Designing an antibody against a Reinekea transcriptional regulator

A proline, its rigid ring set in a surface loop, was the most distinctive residue of this binding site. It belonged to a GbsR/MarR family transcriptional regulator from Reinekea sp., of which the sequence here may be one domain. The binder was an antibody Fv, and numbering runs sequentially along each chain. All structures and binding outcomes were predicted by computer, not measured.

Target: MEVNEAETRFIELMGVVSQRNGSPRIYGRIFGLLILTGSSMSLQDITSVLKISKASASTNTRLLSNQGVIRLTTLPGERQDYYELVPNPLIKMTEKASLEMSDIAGQVREAKSYFQEEQADVIHRLAQLESFYTISANVLADISSKLDKLN

Starting antibody: VH: QVQLVQSGAEVKETGESLNISCKVSGNSISGTYISWVRQMPGNGLEWMGRIHLLILKTNYRPSFQGHVTISADKSTSTAYLQWRSLKASDTAMYYCARGKHIISEGLGSFIITDIWGQGTMVTVSS VL: EIVMTQSPLTLPVTPGAPASISCRSSQSLLFKDGNNYLDWYLQKPGQSPQLLIYLASNRFSGVPDRFSGSGSGTDFTLKISRVEAEDVGVYYCMQGYSGYDFGQGTRLEIK

Predicted starting complex, target first:
């Protein structure tokens, strides 16, 4: 099993993008591989194509699953686990990010309620932080809606 | 529109090698398998094996493993079925067929075999 | 290897009459995802096979609604509500649970 030079460049690009966003490089490489294949892959398939350890593949498929962009599946007649992109993975990723930003905004609002009126400068800065997260959540929800229309 | 176009009919003698082809026209190698199916004269259909066009992973029916080789060239989107040494019992119609991997929320994940080539008749004489 | 058994092997039908083809597997084709991995194909005279039904009961795109599939586990049926002249050919069931195995075929003929 192998991939060509253009596919390798895309997989490595996705690794760099993942790293830049604070996730492991291998996380992005697995995501890129699954985008290319459009198929279910076992850990053995992933390790063979990407030349990575089984431990690295297992850890990073778990991280991708936690983000809701891939899912574990089993195939009839097979004993090993397979991984595949969920339908509309970019929409799912964006929706999850929107919900996370909304949750953070709520936590900041609650934290702000514990400060006294003589701490007005702190309350103002927390209000700005709350607004940032609220606006970010709303923009991400709009992006998710626009992506759905592309489908 | 995806089409599978197979190479022309072959007349061969026992012991000769043979390579027949199946070209995928149209625009999709992602999620795509090519299967080879044998139909001996007057008989039904028999799956021989498949190849995933992107990662080139092969799966064989055990009875055909070692007897034929399935391969593909991604740059031309062409799958191949090869014999090193033909037998008279290899006389048959050979079809290639596209398997499309479907991933959905409703029905889950499965492969459908939805597009077939026109067939390649192989005649092996002594 | 899953043995697929079709009946009848030859099915003469009057135009406009219904037809029913049985397919039985040597083991269950029902997987834990809730799907039955059984497909139906038609091979018209001189032509390549064409997909009719996938996952036991789902009609493939462009297939007339007079074709329907049913069944679960080991016992499956293809029905044609009103047979037309263009339906002549050999019908195959195929299991996709473990590898692929075809039934021996059912030849549908017009009387």
């Amino acid at each position: 099993m192998e991939v060509n030079e253009a596919e390798t460049r895309f997989i490595e690009l996705m690794g760099v993008v993942s790293q830049r966003n604070g996730s492991p490089r291998i996380y992005g490489r697995i995501f890129g591989l699954l985008i290319l294949t459009g198929s279910s892959m076992s850990l053995q398939d992933i390790t063979s194509v990407l030349k990575i350890s089984k431990a690295s593949a297992s850890t990073n498929t778990r991280l991708l699953s936690n983000q809701g962009v891939i899912r574990l599946t089993t195939l009839p007649g097979e004993r090993q686990d397979y991984y595949e992109l969920v339908p509309n993975p970019l929409i799912k990723m964006t929706e999850k990010a929107s919900l996370e930003m909304s949750d953070i905004a709520g936590q900041v609002r609650e934290a702000k309620s514990y400060f006294q009126e003589e701490q007005a400068d702190v309350i103002h800065r927390l209000a700005q932080l709350e607004s940032f997260y609220t606006i970010s959540a709303n923009v991400l929800a709009d992006i998710s809606s626009k992506l759905d229309k592309l489908n | 529109q995806v089409q599978l176009v197979q190479s022309g009919a072959e007349v061969k003698e026992t012991g000769e090698s043979l390579n027949i082809s199946c070209k995928v026209s149209g625009n999709s190698i992602s999620g795509t398998y090519i299967s080879w199916v044998r139909q001996m004269p007057g008989n039904g259909l028999e799956w021989m094996g498949r190849i995933h066009l992107l990662i080139l992973k092969t799966n064989y029916r055990p009875s055909f493993q070692g007897h034929v080789t399935i391969s593909a060239d991604k740059s031309t989107s062409t799958a191949y079925l090869q014999w090193r040494s033909l037998k008279a019992s290899d006389t048959a119609m050979y079809y290639c067929a596209r398997g499309k991997h479907i991933i959905s929320e409703g029905l889950g994940s499965f492969i459908i075999t939805d597009i077939w080539g026109q067939g390649t008749m192989v005649t092996v004489s002594s | 290897e899953i043995v697929m058994t079709q009946s009848p092997l030859t099915l003469p039908v009057t135009p406009g009459a219904p037809a029913s083809i049985s397919c039985r597997s040597s083991q269950s084709l029902l997987f834990k995802d809730g799907n039955n991995y059984l497909d139906w194909y038609l091979q018209k005279p001189g032509q390549s096979p064409q997909l009719l039904i996938y996952l036991a009961s789902n009609r493939f795109s462009g297939v007339p609604d007079r074709f329907s599939g049913s069944g679960s586990g080991t016992d499956f049926t293809l029905k044609i509500s009103r047979v037309e002249a263009e339906d002549v050919g050999v019908y195959y069931c195929m299991q996709g649970y473990s590898g692929y195995d075809f039934g021996q075929g059912t030849r549908l003929e017009i009387k």

In the starting model, VL gathered around that proline, Pro76, and its neighbors Thr74 and Leu75. VH covered target residues Leu36 to Ser40, reached Glu84, and formed salt bridges with Glu7, Asp45 and Lys92. Each mutant was built on and compared with the current lead, the best design up to that point.

1. The first mutant changed VL serine 98 to aspartate, in CDR-L3, where the serine had no steady contact with the target. Computed binding went down, and the complex could not be modelled reliably. The contacts did not explain the loss, and the starting design remained the lead.

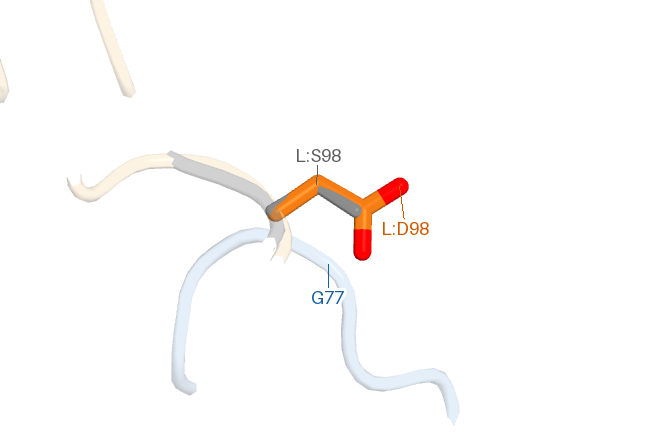
VL serine 98 to aspartate near target Gly77, with the old side chain gray, the new one orange and the target blue. Dashes in these pictures mark polar contacts in a single prediction; the text goes by what most predictions agree on, which may be fewer bonds.

2. VH serine 30 to threonine was paired with VL lysine 32 to asparagine. The serine, in CDR-H1, hydrogen-bonded to the target backbone at Leu36 and Thr37, while the lysine, in CDR-L1, lay against target Thr74 and hydrogen-bonded to it. Predicted affinity fell sharply, with no dependable binding geometry, and both were discarded. Threonine's extra methyl may have crowded the backbone, or asparagine may have been too short to replace lysine.

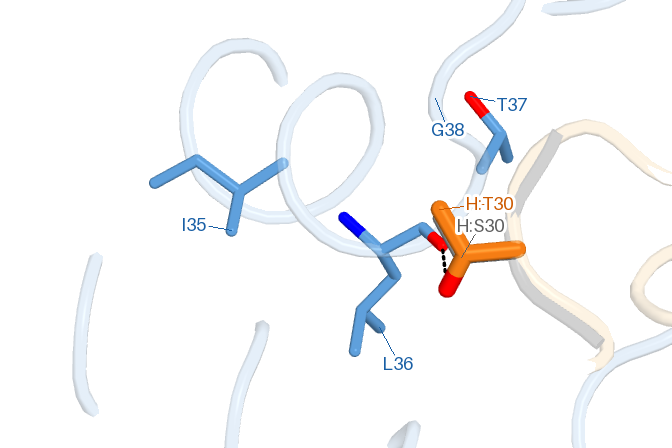
VH serine 30 to threonine beside target Ile35, Leu36, Thr37 and Gly38.

3. The next substitution was VL tyrosine 37 to leucine, at a CDR-L1 position whose ring rested on target Pro76. It was predicted to destabilize the complex severely and was dropped. No trustworthy model emerged, but aromatic faces stack well against proline, and a branched leucine probably could not supply that flat surface.

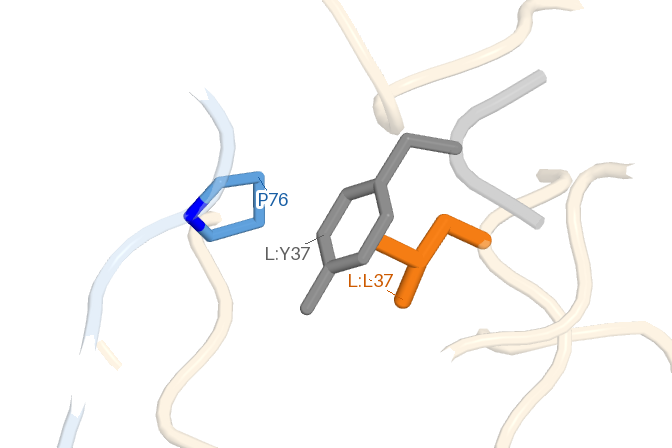
VL tyrosine 37 to leucine next to target Pro76.

4. Within CDR-H3, VH serine 104 to aspartate came with VH glycine 108 to alanine. The serine made a backbone hydrogen bond with target Arg71, which the glycine only grazed. Computed binding went down steeply, leaving the antibody's placement uncertain and the lead unchanged. An acid near arginine might seem attractive, but either substitution could have disturbed the loop's shape, since glycine allows backbone angles that alanine resists.

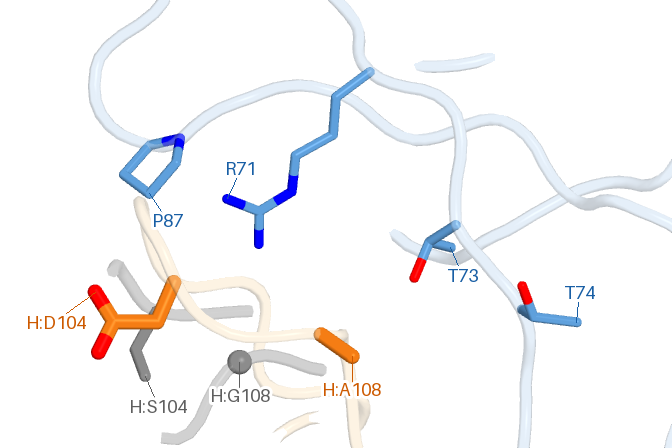
VH serine 104 to aspartate and glycine 108 to alanine, with target Arg71, Thr73, Thr74 and Pro87.

5. This mutant took VH leucine 54 to tryptophan in CDR-H2, where the leucine nestled against target Glu7, Leu36 and Thr37. Predicted affinity was essentially unchanged, so leucine stayed. Tryptophan kept those contacts, reached Leu33 and hydrogen-bonded to Glu7. However, VH Ile55 lost its backbone hydrogen bond with target Glu2, and VH Lys57 stopped packing against Met1 and Asp45. Gains and losses may have cancelled.

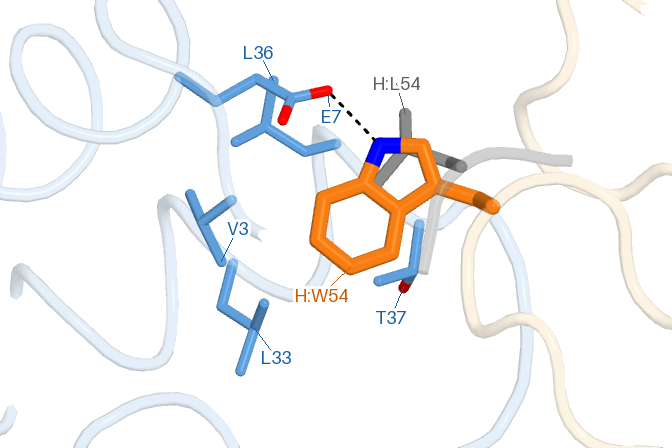
VH leucine 54 to tryptophan among target Val3, Glu7, Leu33, Leu36 and Thr37.

6. VL phenylalanine 31 to glutamine was combined with VL tyrosine 97 to methionine. The phenylalanine, in CDR-L1, covered target Thr74, Leu75 and Pro76, and the tyrosine, in CDR-L3, also leaned on Pro76. A large fall in predicted affinity ruled the pair out, and no reliable complex was found. Replacing both rings with flexible side chains probably dismantled the cradle around the proline, though each one's share was unknown.

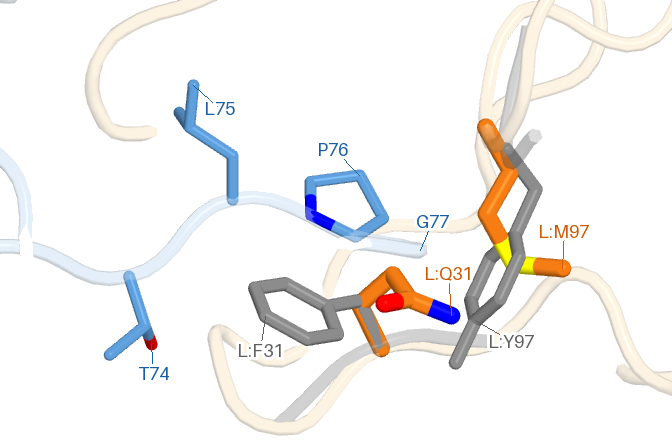
VL phenylalanine 31 to glutamine and tyrosine 97 to methionine, laid onto the earlier design's pose beside target Thr74 to Gly77.

7. VH glutamate 105 to glutamine accompanied VL tyrosine 97 to arginine. The CDR-H3 glutamate touched target Pro87 and formed a salt bridge with Lys92, while the tyrosine lay on Pro76. Together they were predicted to destabilize the complex, and neither was kept. The new contacts could not be determined. Neutralizing the acid or trading the ring for a positive charge could each have been responsible.

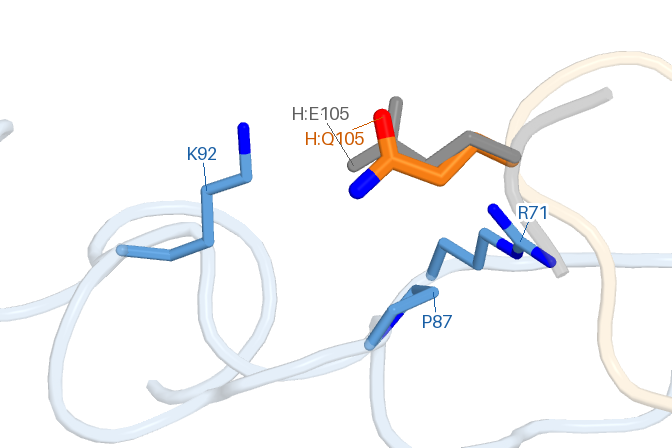
VH glutamate 105 to glutamine near target Arg71, Pro87 and Lys92.

8. The next pair, both in CDR-H3, was VH histidine 101 to tyrosine and VH glycine 106 to arginine. The histidine sat against target Ser39 and Ser40, and the glycine had no stable partner. Computed binding went up, and this mutant became the current lead. Tyrosine kept the histidine's packing, extended it to Glu84, and hydrogen-bonded to Ser40 and Glu84. Elsewhere, VH Ser109 gained a hydrogen bond to target Arg71 and VL Tyr97 packed against Gly77, while VH Ser30 lost its bond to Thr37. Tyrosine's longer reach and hydroxyl offered a plausible explanation. Arg106 made no lasting target contact, but an indirect contribution could not be excluded.

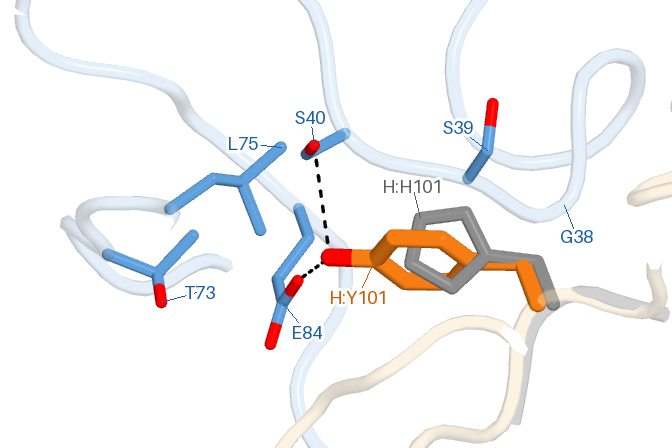
VH histidine 101 to tyrosine with target Gly38, Ser39, Ser40, Thr73, Leu75 and Glu84.

9. VH glycine 31 to isoleucine altered a CDR-H1 residue whose backbone hydrogen-bonded to that of target Thr37. Predicted affinity fell, and glycine was retained. Isoleucine made no steady contact, and neighboring VH Ser30 lost its bonds to the backbone of target Leu36 and Gly38. VH Ile55 gained packing on target Met1 and Met41, while VH Lys57 lost its packing on Asp45. A bulky side chain probably prevented the close approach of the backbones.

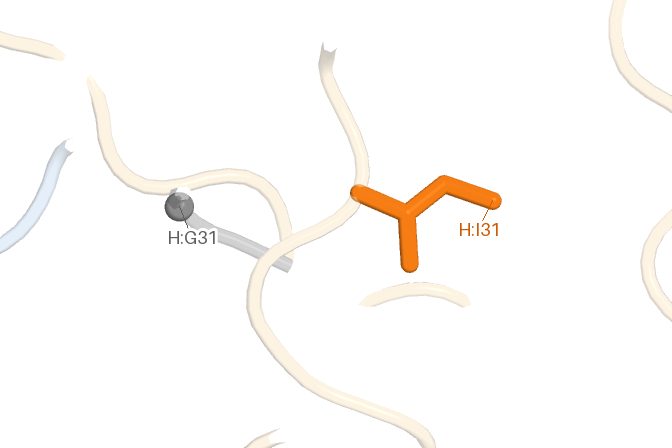
VH glycine 31 to isoleucine, with the old binder laid onto the new pose and no target residue close enough to draw.

10. VH glycine 31 to valine was tested with VL tyrosine 97 to methionine. The glycine bonded to target Thr37, and the tyrosine now lay on Pro76 and Gly77, sharing a backbone hydrogen bond with the latter. Computed binding went down, so the lead stood. Methionine preserved the Pro76 contact and the backbone bond but not the packing on Gly77. Valine lost the Thr37 bond, and the surrounding VH contacts shifted just as they had with isoleucine. That resemblance pointed toward VH position 31, without clearing the methionine.

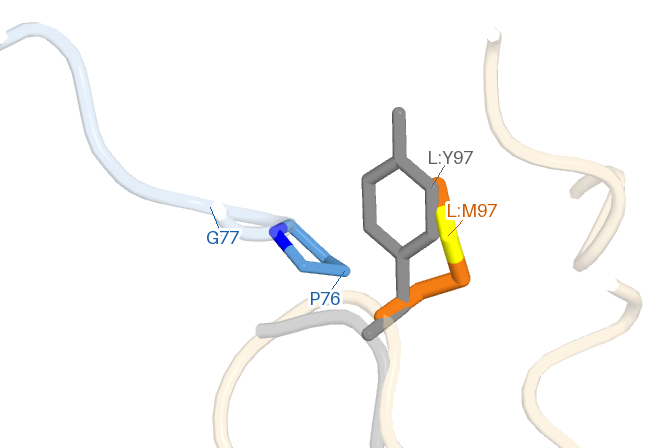
VL tyrosine 97 to methionine beside target Pro76 and Gly77.

11. VL serine 98 to aspartate was then applied to the current lead, in which the serine only brushed target Gly77. Predicted affinity held about level, and the substitution was not adopted. Aspartate packed against Gly77 while VL Tyr97 ceased to, apparently an even exchange. Its different outcome in mutant 1 suggested that the effect depended on the rest of the antibody.

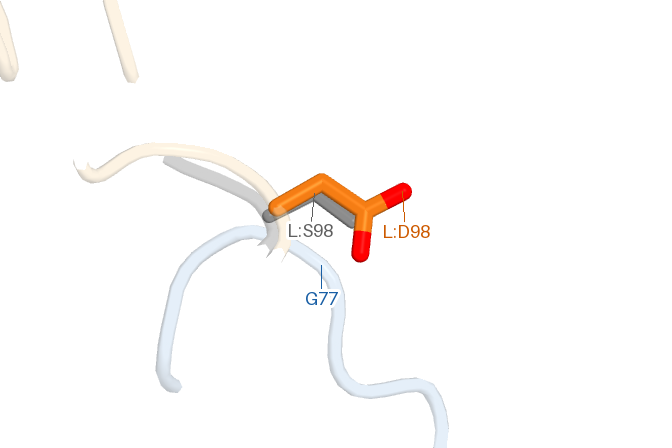
VL serine 98 to aspartate next to target Gly77.

12. VH isoleucine 103 to valine shortened a CDR-H3 side chain that touched target Pro87. Computed binding hardly moved, and isoleucine remained. Valine still reached Pro87, although VH Glu105 lost both that proline and its salt bridge with Lys92, and VH Ser109 lost its bond to Arg71. Those contacts therefore seemed dispensable in this setting.

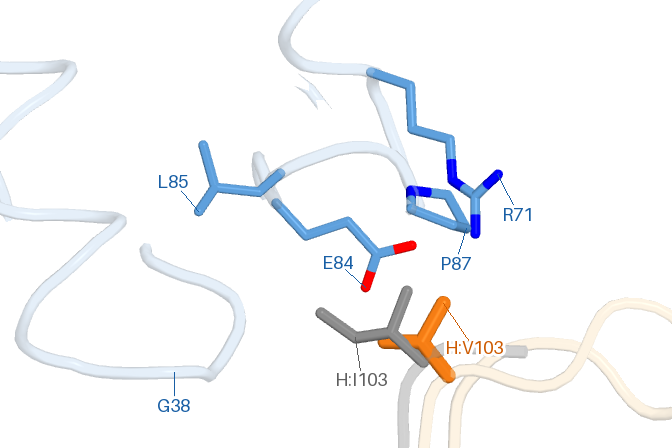
VH isoleucine 103 to valine with target Gly38, Arg71, Glu84, Leu85 and Pro87.

13. VL tyrosine 37 to phenylalanine was joined by VL tyrosine 97 to phenylalanine. Both tyrosines contacted target Pro76, and Tyr97 also engaged Gly77. The pair was predicted neither to stabilize nor to destabilize the complex appreciably, and the tyrosines stayed. Both new rings lay on Pro76, although position 97 lost its Gly77 contacts. Together with mutant 3, this suggested that the ring at position 37 mattered more than its hydroxyl.

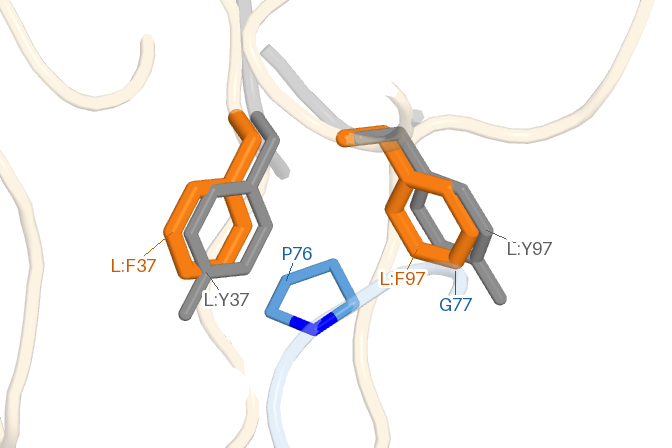
VL tyrosine 37 to phenylalanine and tyrosine 97 to phenylalanine around target Pro76 and Gly77.

14. VH histidine 52 to leucine replaced a CDR-H2 residue that touched target Thr37 and hydrogen-bonded to Ser39. Predicted affinity rose, making this mutant the new lead. Leucine packed against Ser39, and VH Tyr33 took over the hydrogen bond. VH Ser30 lost its bond to target Gly38, and VL Tyr97 its packing on Gly77. Leucine may have fitted with a smaller cost for shedding water, while its neighbor satisfied the serine's hydroxyl.

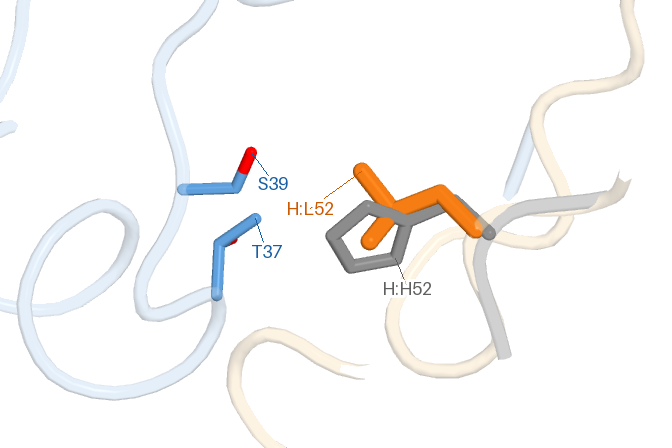
VH histidine 52 to leucine beside target Thr37 and Ser39.

Mutant 14 was the best design overall, carrying VH histidine 52 to leucine, histidine 101 to tyrosine and glycine 106 to arginine. Its predicted affinity was far above that of the start, although the modelled interface was only moderately certain.

Final antibody: VH: QVQLVQSGAEVKETGESLNISCKVSGNSISGTYISWVRQMPGNGLEWMGRILLLILKTNYRPSFQGHVTISADKSTSTAYLQWRSLKASDTAMYYCARGKYIISERLGSFIITDIWGQGTMVTVSS VL: EIVMTQSPLTLPVTPGAPASISCRSSQSLLFKDGNNYLDWYLQKPGQSPQLLIYLASNRFSGVPDRFSGSGSGTDFTLKISRVEAEDVGVYYCMQGYSGYDFGQGTRLEIK

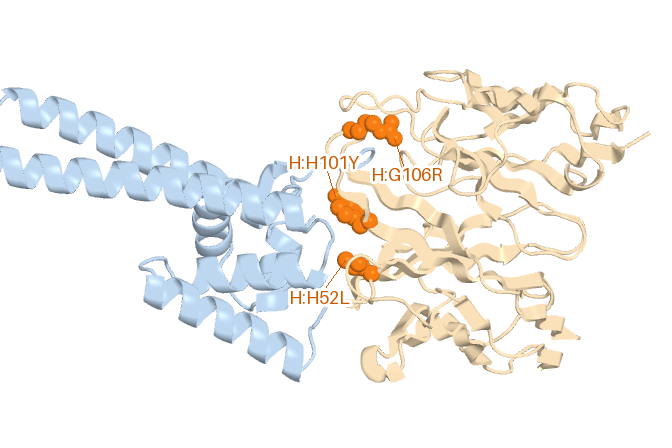
The final complex, with the target pale blue, the antibody pale orange and side chains that differ from the start as orange spheres.

Overall, the predictions favored aromatic rings around target Pro76, most clearly at VL 37, where phenylalanine also served, and more tentatively at VL 31 and 97. At target Ser39, Ser40 and Glu84, they favored packing combined with hydrogen bonds: leucine at VH 52 beside Tyr33, and tyrosine at VH 101, tested only alongside Arg106. Target Leu36 and Thr37 suited a close backbone approach by VH Ser30 and Gly31. VH Lys57 and Lys74 complemented target Asp45 and Glu7, though neither was varied. Extra bulk at VH 54, a shorter side chain at VH 103 and an acid at VL 98 brought no predicted benefit. The changes to avoid were branched side chains at VH 31, removal of the rings around Pro76, and the paired substitutions of mutants 2, 4 and 7.